# Substitutions in a minibinder against a DUF4174 domain protein

The target was a DUF4174 domain-containing protein from Christiangramia.

Target sequence: MKKFLVFSLLLISFQIMTTQSLSEYKWKNRLIVVFSDSEKLEKQLYEFKNEAKAFQERKLIVIQAAPKTSRILMPEMSGWQDSNLYQEMKLEKKTDFEIILVGLDGEVKLRQQKLLETKKLFDFIDSMPMRQSEIQKHN

Starting binder: SEAEEEVLEEGRGILRVIIQLHRRNLRRLRRRAEAGADEEEIEEELAHIEKLFRDGLRALRSYVRDKLAEVRAAEAAQ

Structure prediction before any mutation:
Amino acid sequence: MKKFLVFSLLLISFQIMTTQSLSEYKWKNRLIVVFSDSEKLEKQLYEFKNEAKAFQERKLIVIQAAPKTSRILMPEMSGWQDSNLYQEMKLEKKTDFEIILVGLDGEVKLRQQKLLETKKLFDFIDSMPMRQSEIQKHN
Amino acid sequence: SEAEEEVLEEGRGILRVIIQLHRRNLRRLRRRAEAGADEEEIEEELAHIEKLFRDGLRALRSYVRDKLAEVRAAEAAQ
Repeated sequence: MKKFLVFSLLLISFQIMTTQSLSEYKWKNRLIVVFSDSEKLEKQLYEFKNEAKAFQERKLIVIQAAPKTSRILMPEMSGWQDSNLYQEMKLEKKTDFEIILVGLDGEVKLRQQKLLETKKLFDFIDSMPMRQSEIQKHN
Repeated sequence: SEAEEEVLEEGRGILRVIIQLHRRNLRRLRRRAEAGADEEEIEEELAHIEKLFRDGLRALRSYVRDKLAEVRAAEAAQ
């Protein structure tokens, strides 16, 4: 009885910790969240191949979100962890692919259900006032 | 405090960039309209430019608020 209750509380606590993971990125990184576990994910990563420096300059982290788990794919691949991202942030639940850009302020800036071209991503980020401020501050 | 003043000065710098970018975007759009660009495209671009400006101001307000809270918490801990 008591051990069963403690086990249940540990499961609840684990879920809460996972939900908080995105707040740690606010004002530090822009996030690309890919909602896919299909071959479209592989195609999306191939599109981003060889862009590590340009991603670093724009503070980009790439996250894969599956229905119950997530992991970092770029700059370095992490292990899987429990996650609510898919349920909380995927808008079109019935597609096998969705990709979003989350700005430094934690807000979704771009959302689409087709592969995101690197040029479109960089042009979009570079049009944002916070990005322009970063560029001018370091000159 | 000095740390709080640094956050506010940074915020003013960001605001100047937001305003400069907005004016540049409007100037470019105006020139396209004067050159005879499609009216529906112009209206869509204007809506986009206005949203970019509003979202930039909202982000700035949130940034300054969060940074001031961070600085005040750090100073209270010391």

All structures and outcomes here were computed, not measured.

## 1. L21V/S62A

With L21V/S62A in place, the binder appeared to match the starting sequence in predicted affinity. On binder helix 1, L21 had touched target P129 and Q132, while the shorter valine reached only Q132. On helix 2, A62 lay against target W27 as serine had, suggesting that the hydroxyl was dispensable. The starting design remained the parent sequence.

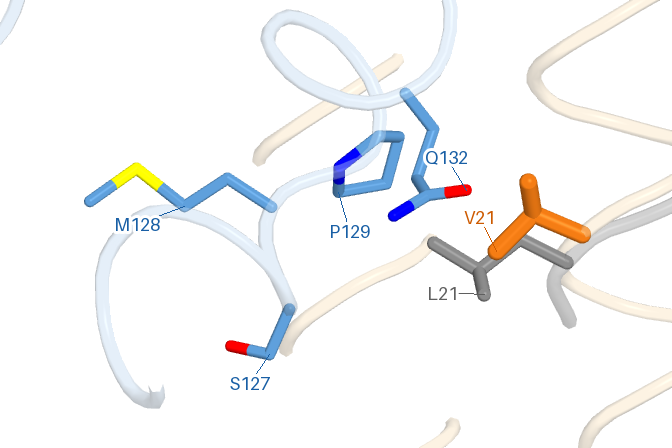
L21V with target S127, M128, P129 and Q132; the old side chain is gray, the new one orange and target residues blue. Only one of the repeated predictions is pictured each time, with dashes for its possible hydrogen bonds; the text follows the consensus of the predictions, so the two can differ.

## 2. I18V/G56V

With I18V/G56V applied, predicted binding was greatly reduced. Binder I18 on helix 1 had rested on target P129, which G56 on helix 2 also grazed. The mutant could not be placed reliably, so its contacts were unknown. Trimming I18 may have loosened the fit around the proline, or valine at 56 may have taken up space the ring needed.

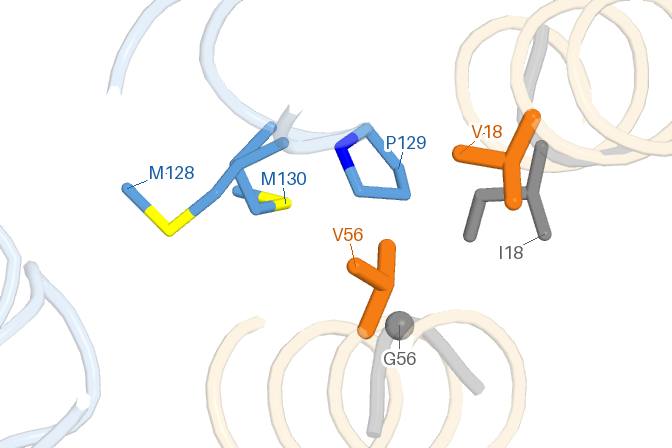
I18V/G56V laid onto the parent's pose, with target M128, P129 and M130.

## 3. L21I/L52F

The prediction was that L21I/L52F, if tested, should come out behind the parent sequence. Binder I21 kept target P129 and Q132. On helix 2, L52 had spanned target S127, M128 and P129, but phenylalanine met only P129, and binder V17 traded target Q132 and S133 for P129. The rigid ring may have displaced the helices, though its effect was not isolated.

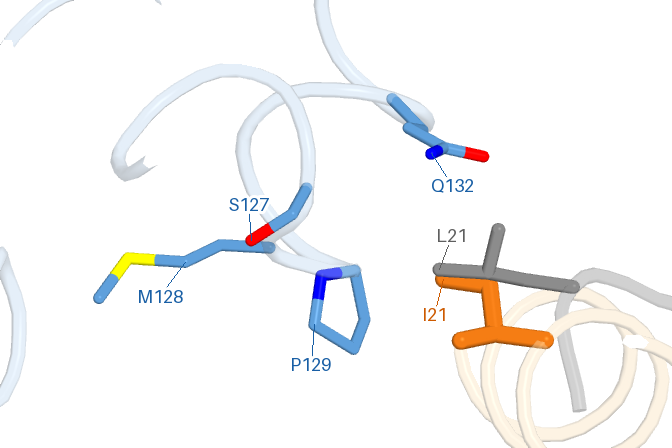
L21I beside target S127, M128, P129 and Q132.

## 4. Q20K/L21V

Mutant Q20K/L21V gave about the same predicted affinity as the parent sequence and was not kept. Binder position 20 on helix 1 only brushed target Q136, whether as glutamine or lysine. V21 again held target Q132 and let go of P129, so the extra reach of leucine seemed to matter little.

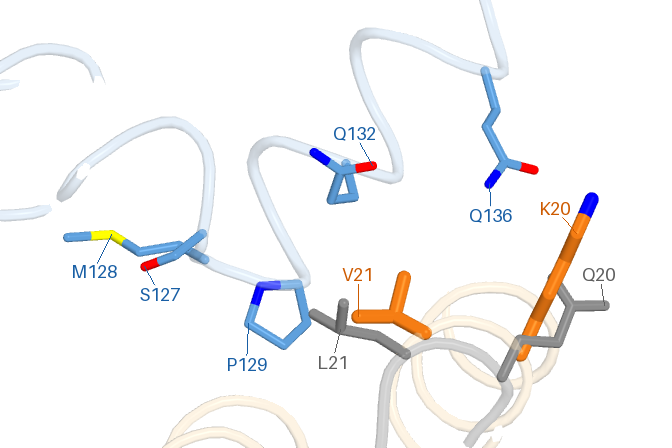
Q20K/L21V with target S127, M128, P129, Q132 and Q136.

## 5. H48F/V71A

With H48F/V71A in place, the binder was predicted to outbind the parent sequence, and both helix 2 substitutions were carried forward. H48 had made no lasting contact, whereas F48 lightly touched target F124 and S127. A nonpolar ring plausibly suited the neighborhood of F124 better than a polar imidazole. Binder position 71 stayed off the interface, but alanine favors helices more than valine does, so either change could have helped.

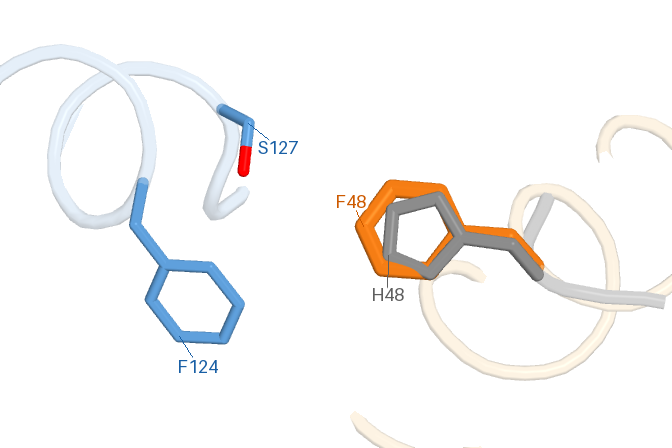
H48F near target F124 and S127.

## 6. I18W/L52T

Modelled binding fell sharply with I18W/L52T applied, and no dependable complex emerged. In the parent, binder I18 sat against target P129 while L52 skimmed S127 and P129. Tryptophan was possibly too bulky for the space beside the proline, and the short, beta-branched threonine may have weakened helix 2.

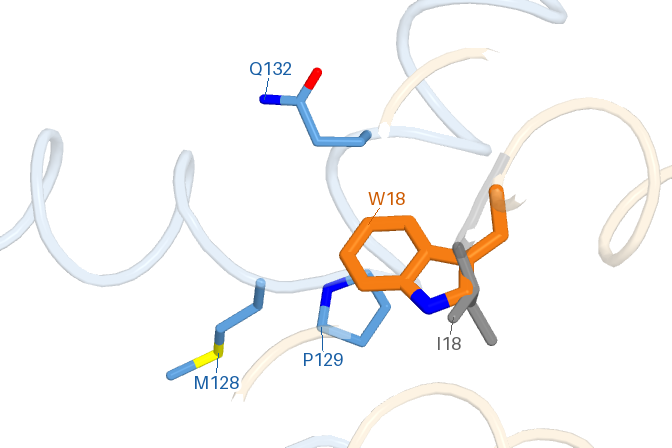
I18W with target M128, P129 and Q132.

## 7. V17W/R24T

If tested, V17W/R24T was expected to finish far behind the parent sequence. On helix 1, V17 had fitted against target Q132 and S133, but tryptophan contacted only Q132. T24 also gave up the faint contact that R24 had with Q132. The indole probably found no room against the target helix, although losing the arginine may have contributed.

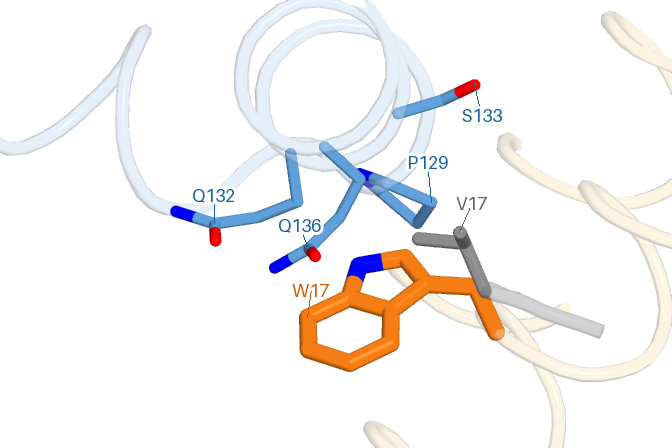
V17W beside target P129, Q132, S133 and Q136.

## 8. V17M/S62Q

Mutant V17M/S62Q showed a loss of predicted affinity. Binder M17 kept valine's contacts with target Q132 and S133 and extended to Q136, while Q62 stayed on target W27. Those contacts did not explain the loss. Possible costs were ordering a flexible methionine and a new approach of binder R58 to the similarly charged target K109.

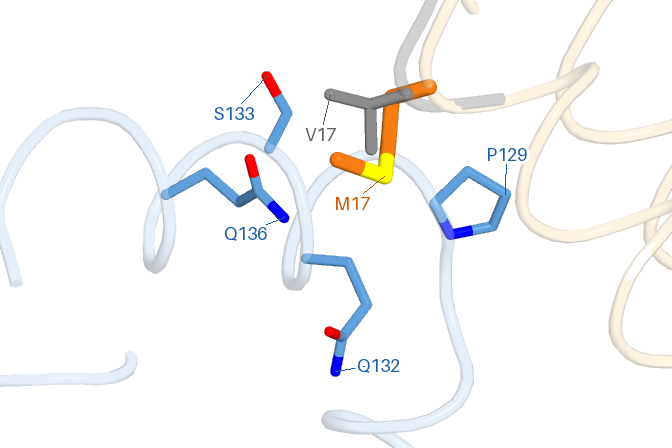
V17M with target P129, Q132, S133 and Q136.

## 9. A59T/S62A

With A59T/S62A in place, the binder appeared to equal the parent sequence in computed affinity, and the parent was retained. On helix 2, A59 had touched target D105; threonine hydrogen-bonded to it and also reached target W27 and M130. Binder A62 still met W27. The added contacts brought no net benefit, perhaps because burying a hydroxyl costs hydration, or because binder R58 again neared target K109.

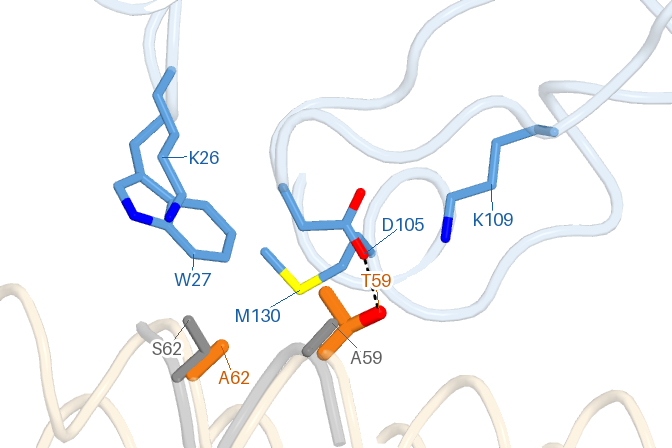
A59T/S62A among target K26, W27, D105, K109 and M130.

## 10. D38E/S62D

With D38E/S62D applied, predicted binding was maintained, and neither substitution was adopted. Binder position 38 lay in a loop and had no stable target contact with either acid. D62 leaned on target W27 as serine had, so this site seemed to accept a negative charge without profiting from it.

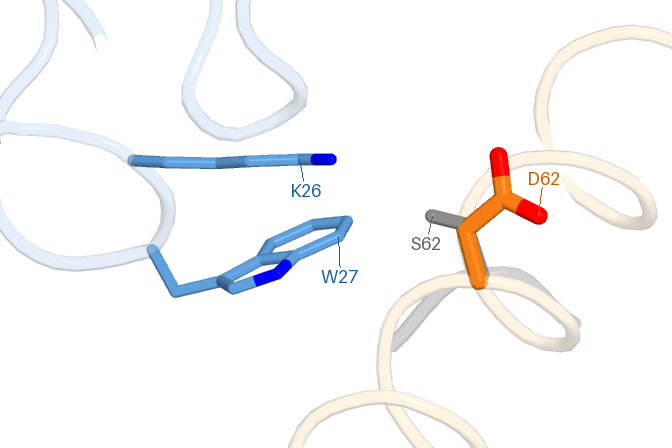
S62D near target K26 and W27.

## 11. V17Q/L52Y

V17Q/L52Y was predicted to trail the parent sequence by a wide margin if tested. Binder V17 had lain against target Q132 and S133, with L52 just reaching S127 and P129, but the mutant had no trustworthy bound arrangement. A longer residue at 17 and an aromatic at 52 had each accompanied earlier losses, so crowding at either site was plausible.

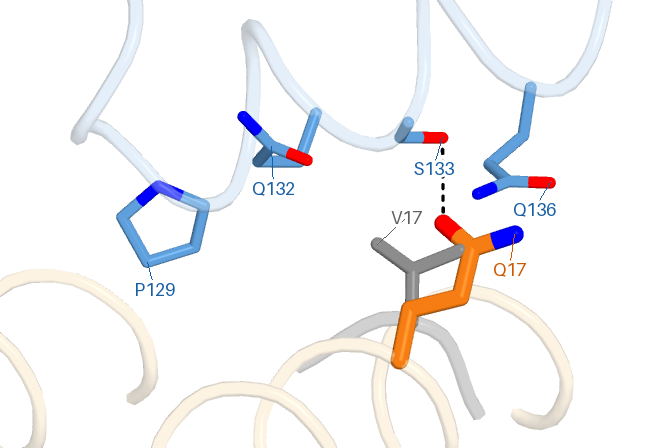
V17Q alongside target P129, Q132, S133 and Q136.

## 12. L52Q/K67M

Mutant L52Q/K67M brought a gain in predicted affinity and became the parent sequence. Where L52 had made only glancing contact, Q52 hydrogen-bonded to target S127, including its backbone. Further along helix 2, K67 had lacked a regular partner, but methionine settled against target W27, a good chemical match for a flexible, sulfur-containing chain. Binder F48 also closed on target S127, and binder A59 on target M130. Both substitutions added contacts, so the credit could not be divided.

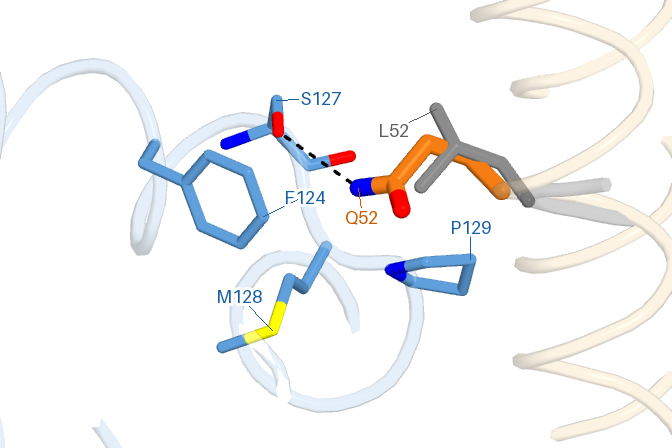
L52Q with target F124, S127, M128 and P129.

## 13. L21H/A59I

With L21H/A59I in place, the modelled binder badly underperformed the parent sequence. H21 kept target Q132 but lost P129, and I59 touched target W27 instead of D105 and M130. Binder Q52 also lost its bond to the target S127 side chain, and a new salt bridge from binder R58 to target E107 did not compensate. Since V21 had shed P129 harmlessly, histidine's polar ring or isoleucine's branched bulk seemed a likelier cause than that missing contact.

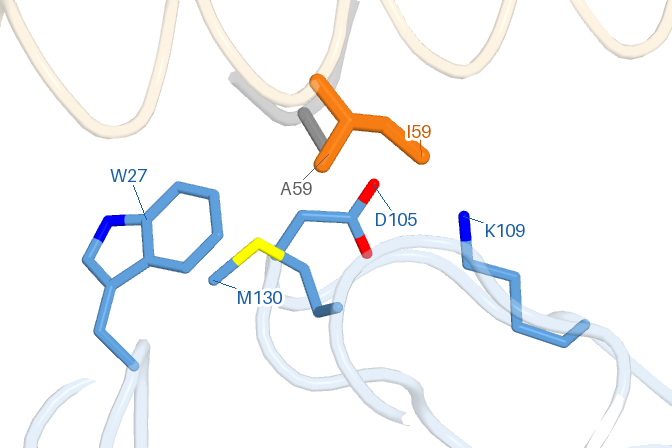
A59I among target W27, D105, K109 and M130.

## 14. E10D/S62D

With E10D/S62D applied, computed binding was reduced. On helix 1, D10 preserved the salt bridge from E10 to target K137, and D62 stayed on target W27, though binder A59 slipped off target M130. S62D had been tolerated in mutant 10, which cast suspicion on E10D. The shorter acid may have reached the lysine only at some cost to the fit elsewhere.

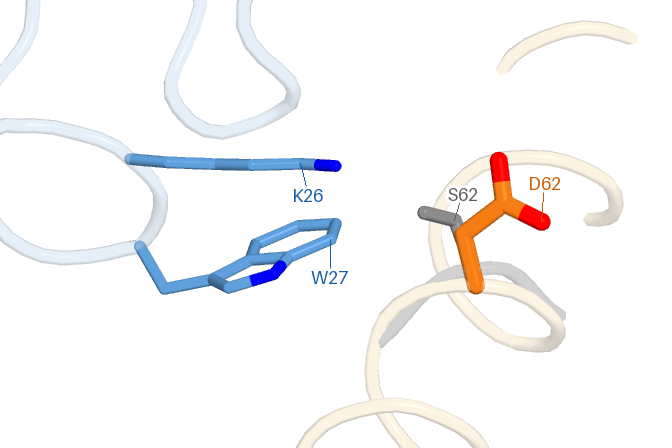
S62D beside target K26 and W27.

## 15. K51W/Q52L

If tested, K51W/Q52L was expected to come out ahead of the parent sequence, which it replaced. K51 on helix 2 had made no persistent contact, whereas tryptophan lay against target K109 and F124. An indole can cover both a lysine's aliphatic stem and a phenyl ring, and the swap also removed a positive charge from that area. The restored L52 exchanged glutamine's hydrogen bonds for packing with target S127 and M128. Binder D55 moved against target K109, though also near the like-charged target D105. W51 looked like the main contributor but was never tried alone.

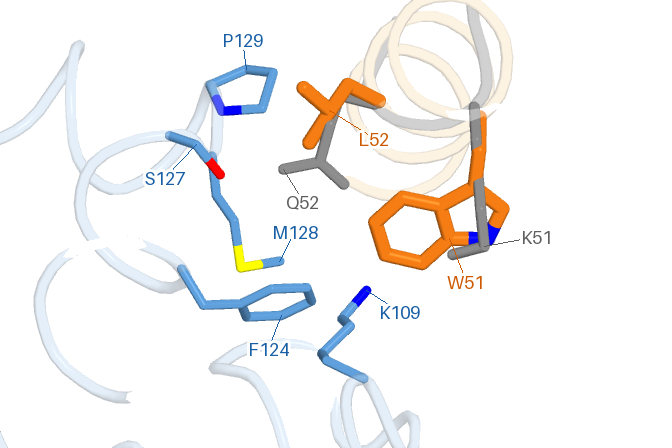
K51W/Q52L with target K109, F124, S127, M128 and P129.

## 16. L21V/S62D

Mutant L21V/S62D was on par with the parent sequence in predicted affinity and was set aside. This time binder V21 retained both target P129 and Q132, and D62 kept target W27. Binder I14 lost contact with target M130 at no evident cost. Both substitutions again looked tolerable.

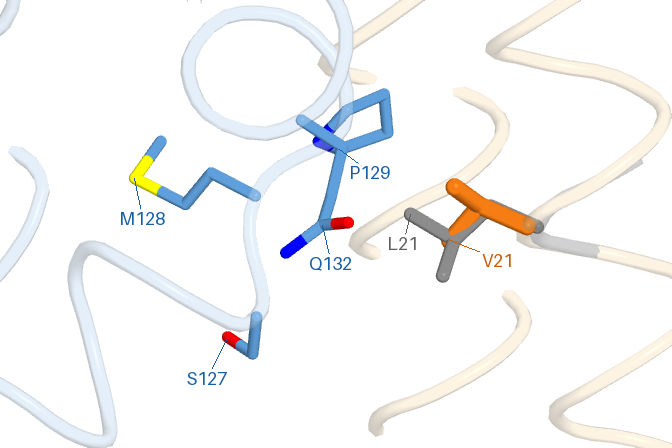
L21V near target S127, M128, P129 and Q132.

## 17. E10D/I18R

With E10D/I18R in place, the binder was predicted to fall far short of the parent sequence. D10 still paired with target K137 and R18 still met target P129, while binder A59 lost target M130, as in mutant 14. The drop was steeper than in that mutant, suggesting that a charged arginine was a poor replacement for isoleucine against the nonpolar proline ring.

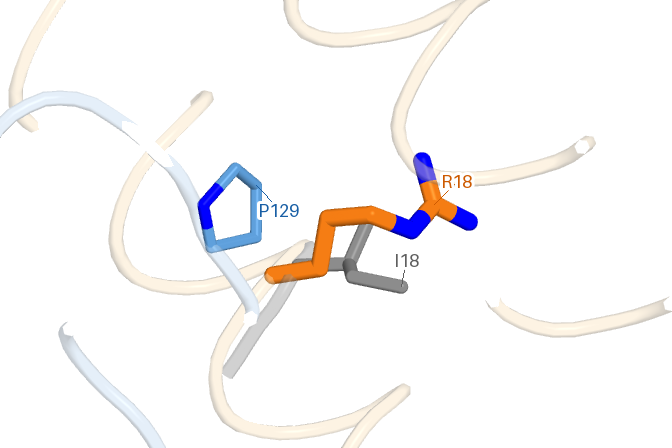
I18R beside target P129.

## 18. A59L/D66S

Predicted binding weakened with A59L/D66S applied. Binder L59 kept target D105 and M130 and added W27. On helix 2, S66 hydrogen-bonded to target W27 as D66 had, and also rested against it, but the salt bridge to target K26 was gone. Losing that charge pair was a plausible cause, though leucine may also have been too large for position 59.

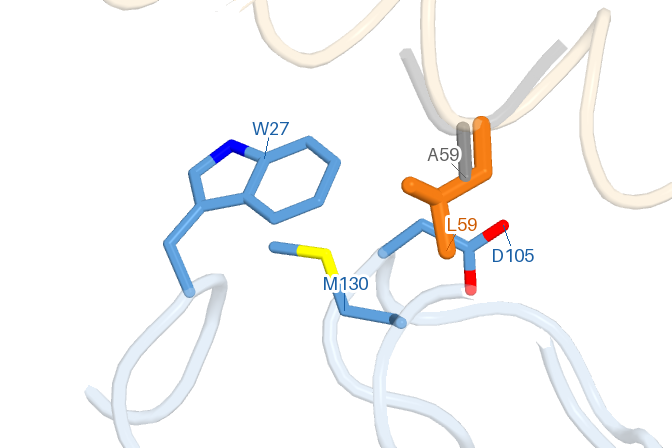
A59L with target W27, D105 and M130.

## 19. R24K/S62R

If tested, R24K/S62R was expected to finish level with the parent sequence, so it was not carried forward. Binder K24 lost arginine's slight contact with target Q132. R62 kept target W27 and formed salt bridges with target D105 and E107. It also approached target K109, while binder R65 neared target K26, so repulsion may have cancelled the attraction.

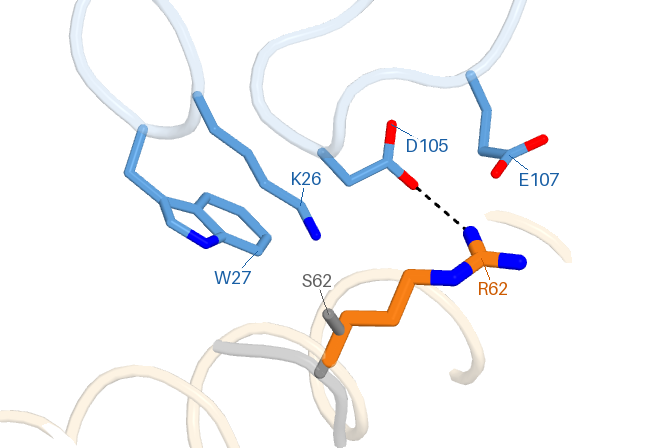
S62R among target K26, W27, D105 and E107.

## The final design and what the target favored

The best design was mutant 15, which carried H48F/K51W/K67M/V71A relative to the start, with position 52 back at leucine. It was predicted to bind far better than the starting binder, and its interface was modelled with confidence.

Final binder: SEAEEEVLEEGRGILRVIIQLHRRNLRRLRRRAEAGADEEEIEEELAFIEWLFRDGLRALRSYVRDMLAEARAAEAAQ

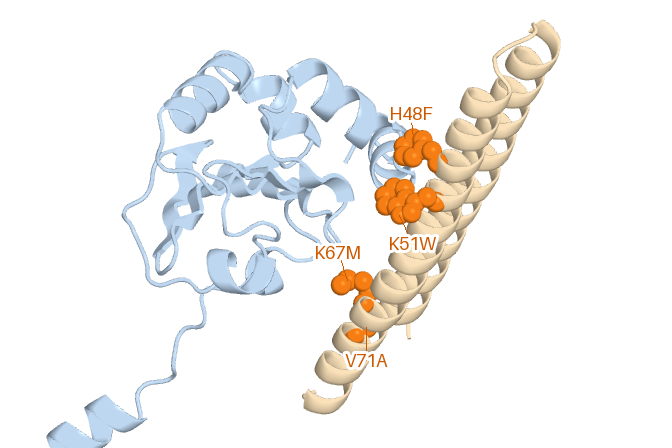
The final complex, with the target pale blue, the binder pale orange and side chains that differ from the start as orange spheres.

On binder helix 1, the predictions favored compact aliphatic residues: I14 against target M130, V17 against Q132 and S133, I18 against P129, and leucine or valine at 21 against Q132. Glutamate seemed preferable to aspartate at binder position 10 for reaching target K137.

On helix 2, each improvement included a new hydrophobic contact from a previously idle position: binder F48 with target F124, W51 with K109 and F124, and M67 with W27. Between them, the favored designs had leucine or glutamine at 52 facing target S127, glycine at 56, and a small residue at 59 by target D105 and M130. Binder D55 paired with target K109, binder Y63 lay on target W27, and binder D66 engaged both K26 and W27. Position 62 accepted alanine, aspartate or arginine with no evident gain.

The predictions argued against larger residues at binder position 17, any tried replacement of I18, histidine at 21, aromatics at 52, valine at 56, leucine or isoleucine at 59, and removal of the acid at 66. Each warning was an inference from paired substitutions. Overall, the predictions favored preserving the close fit around target P129 while covering the aromatic surfaces of target F124 and W27 on either side.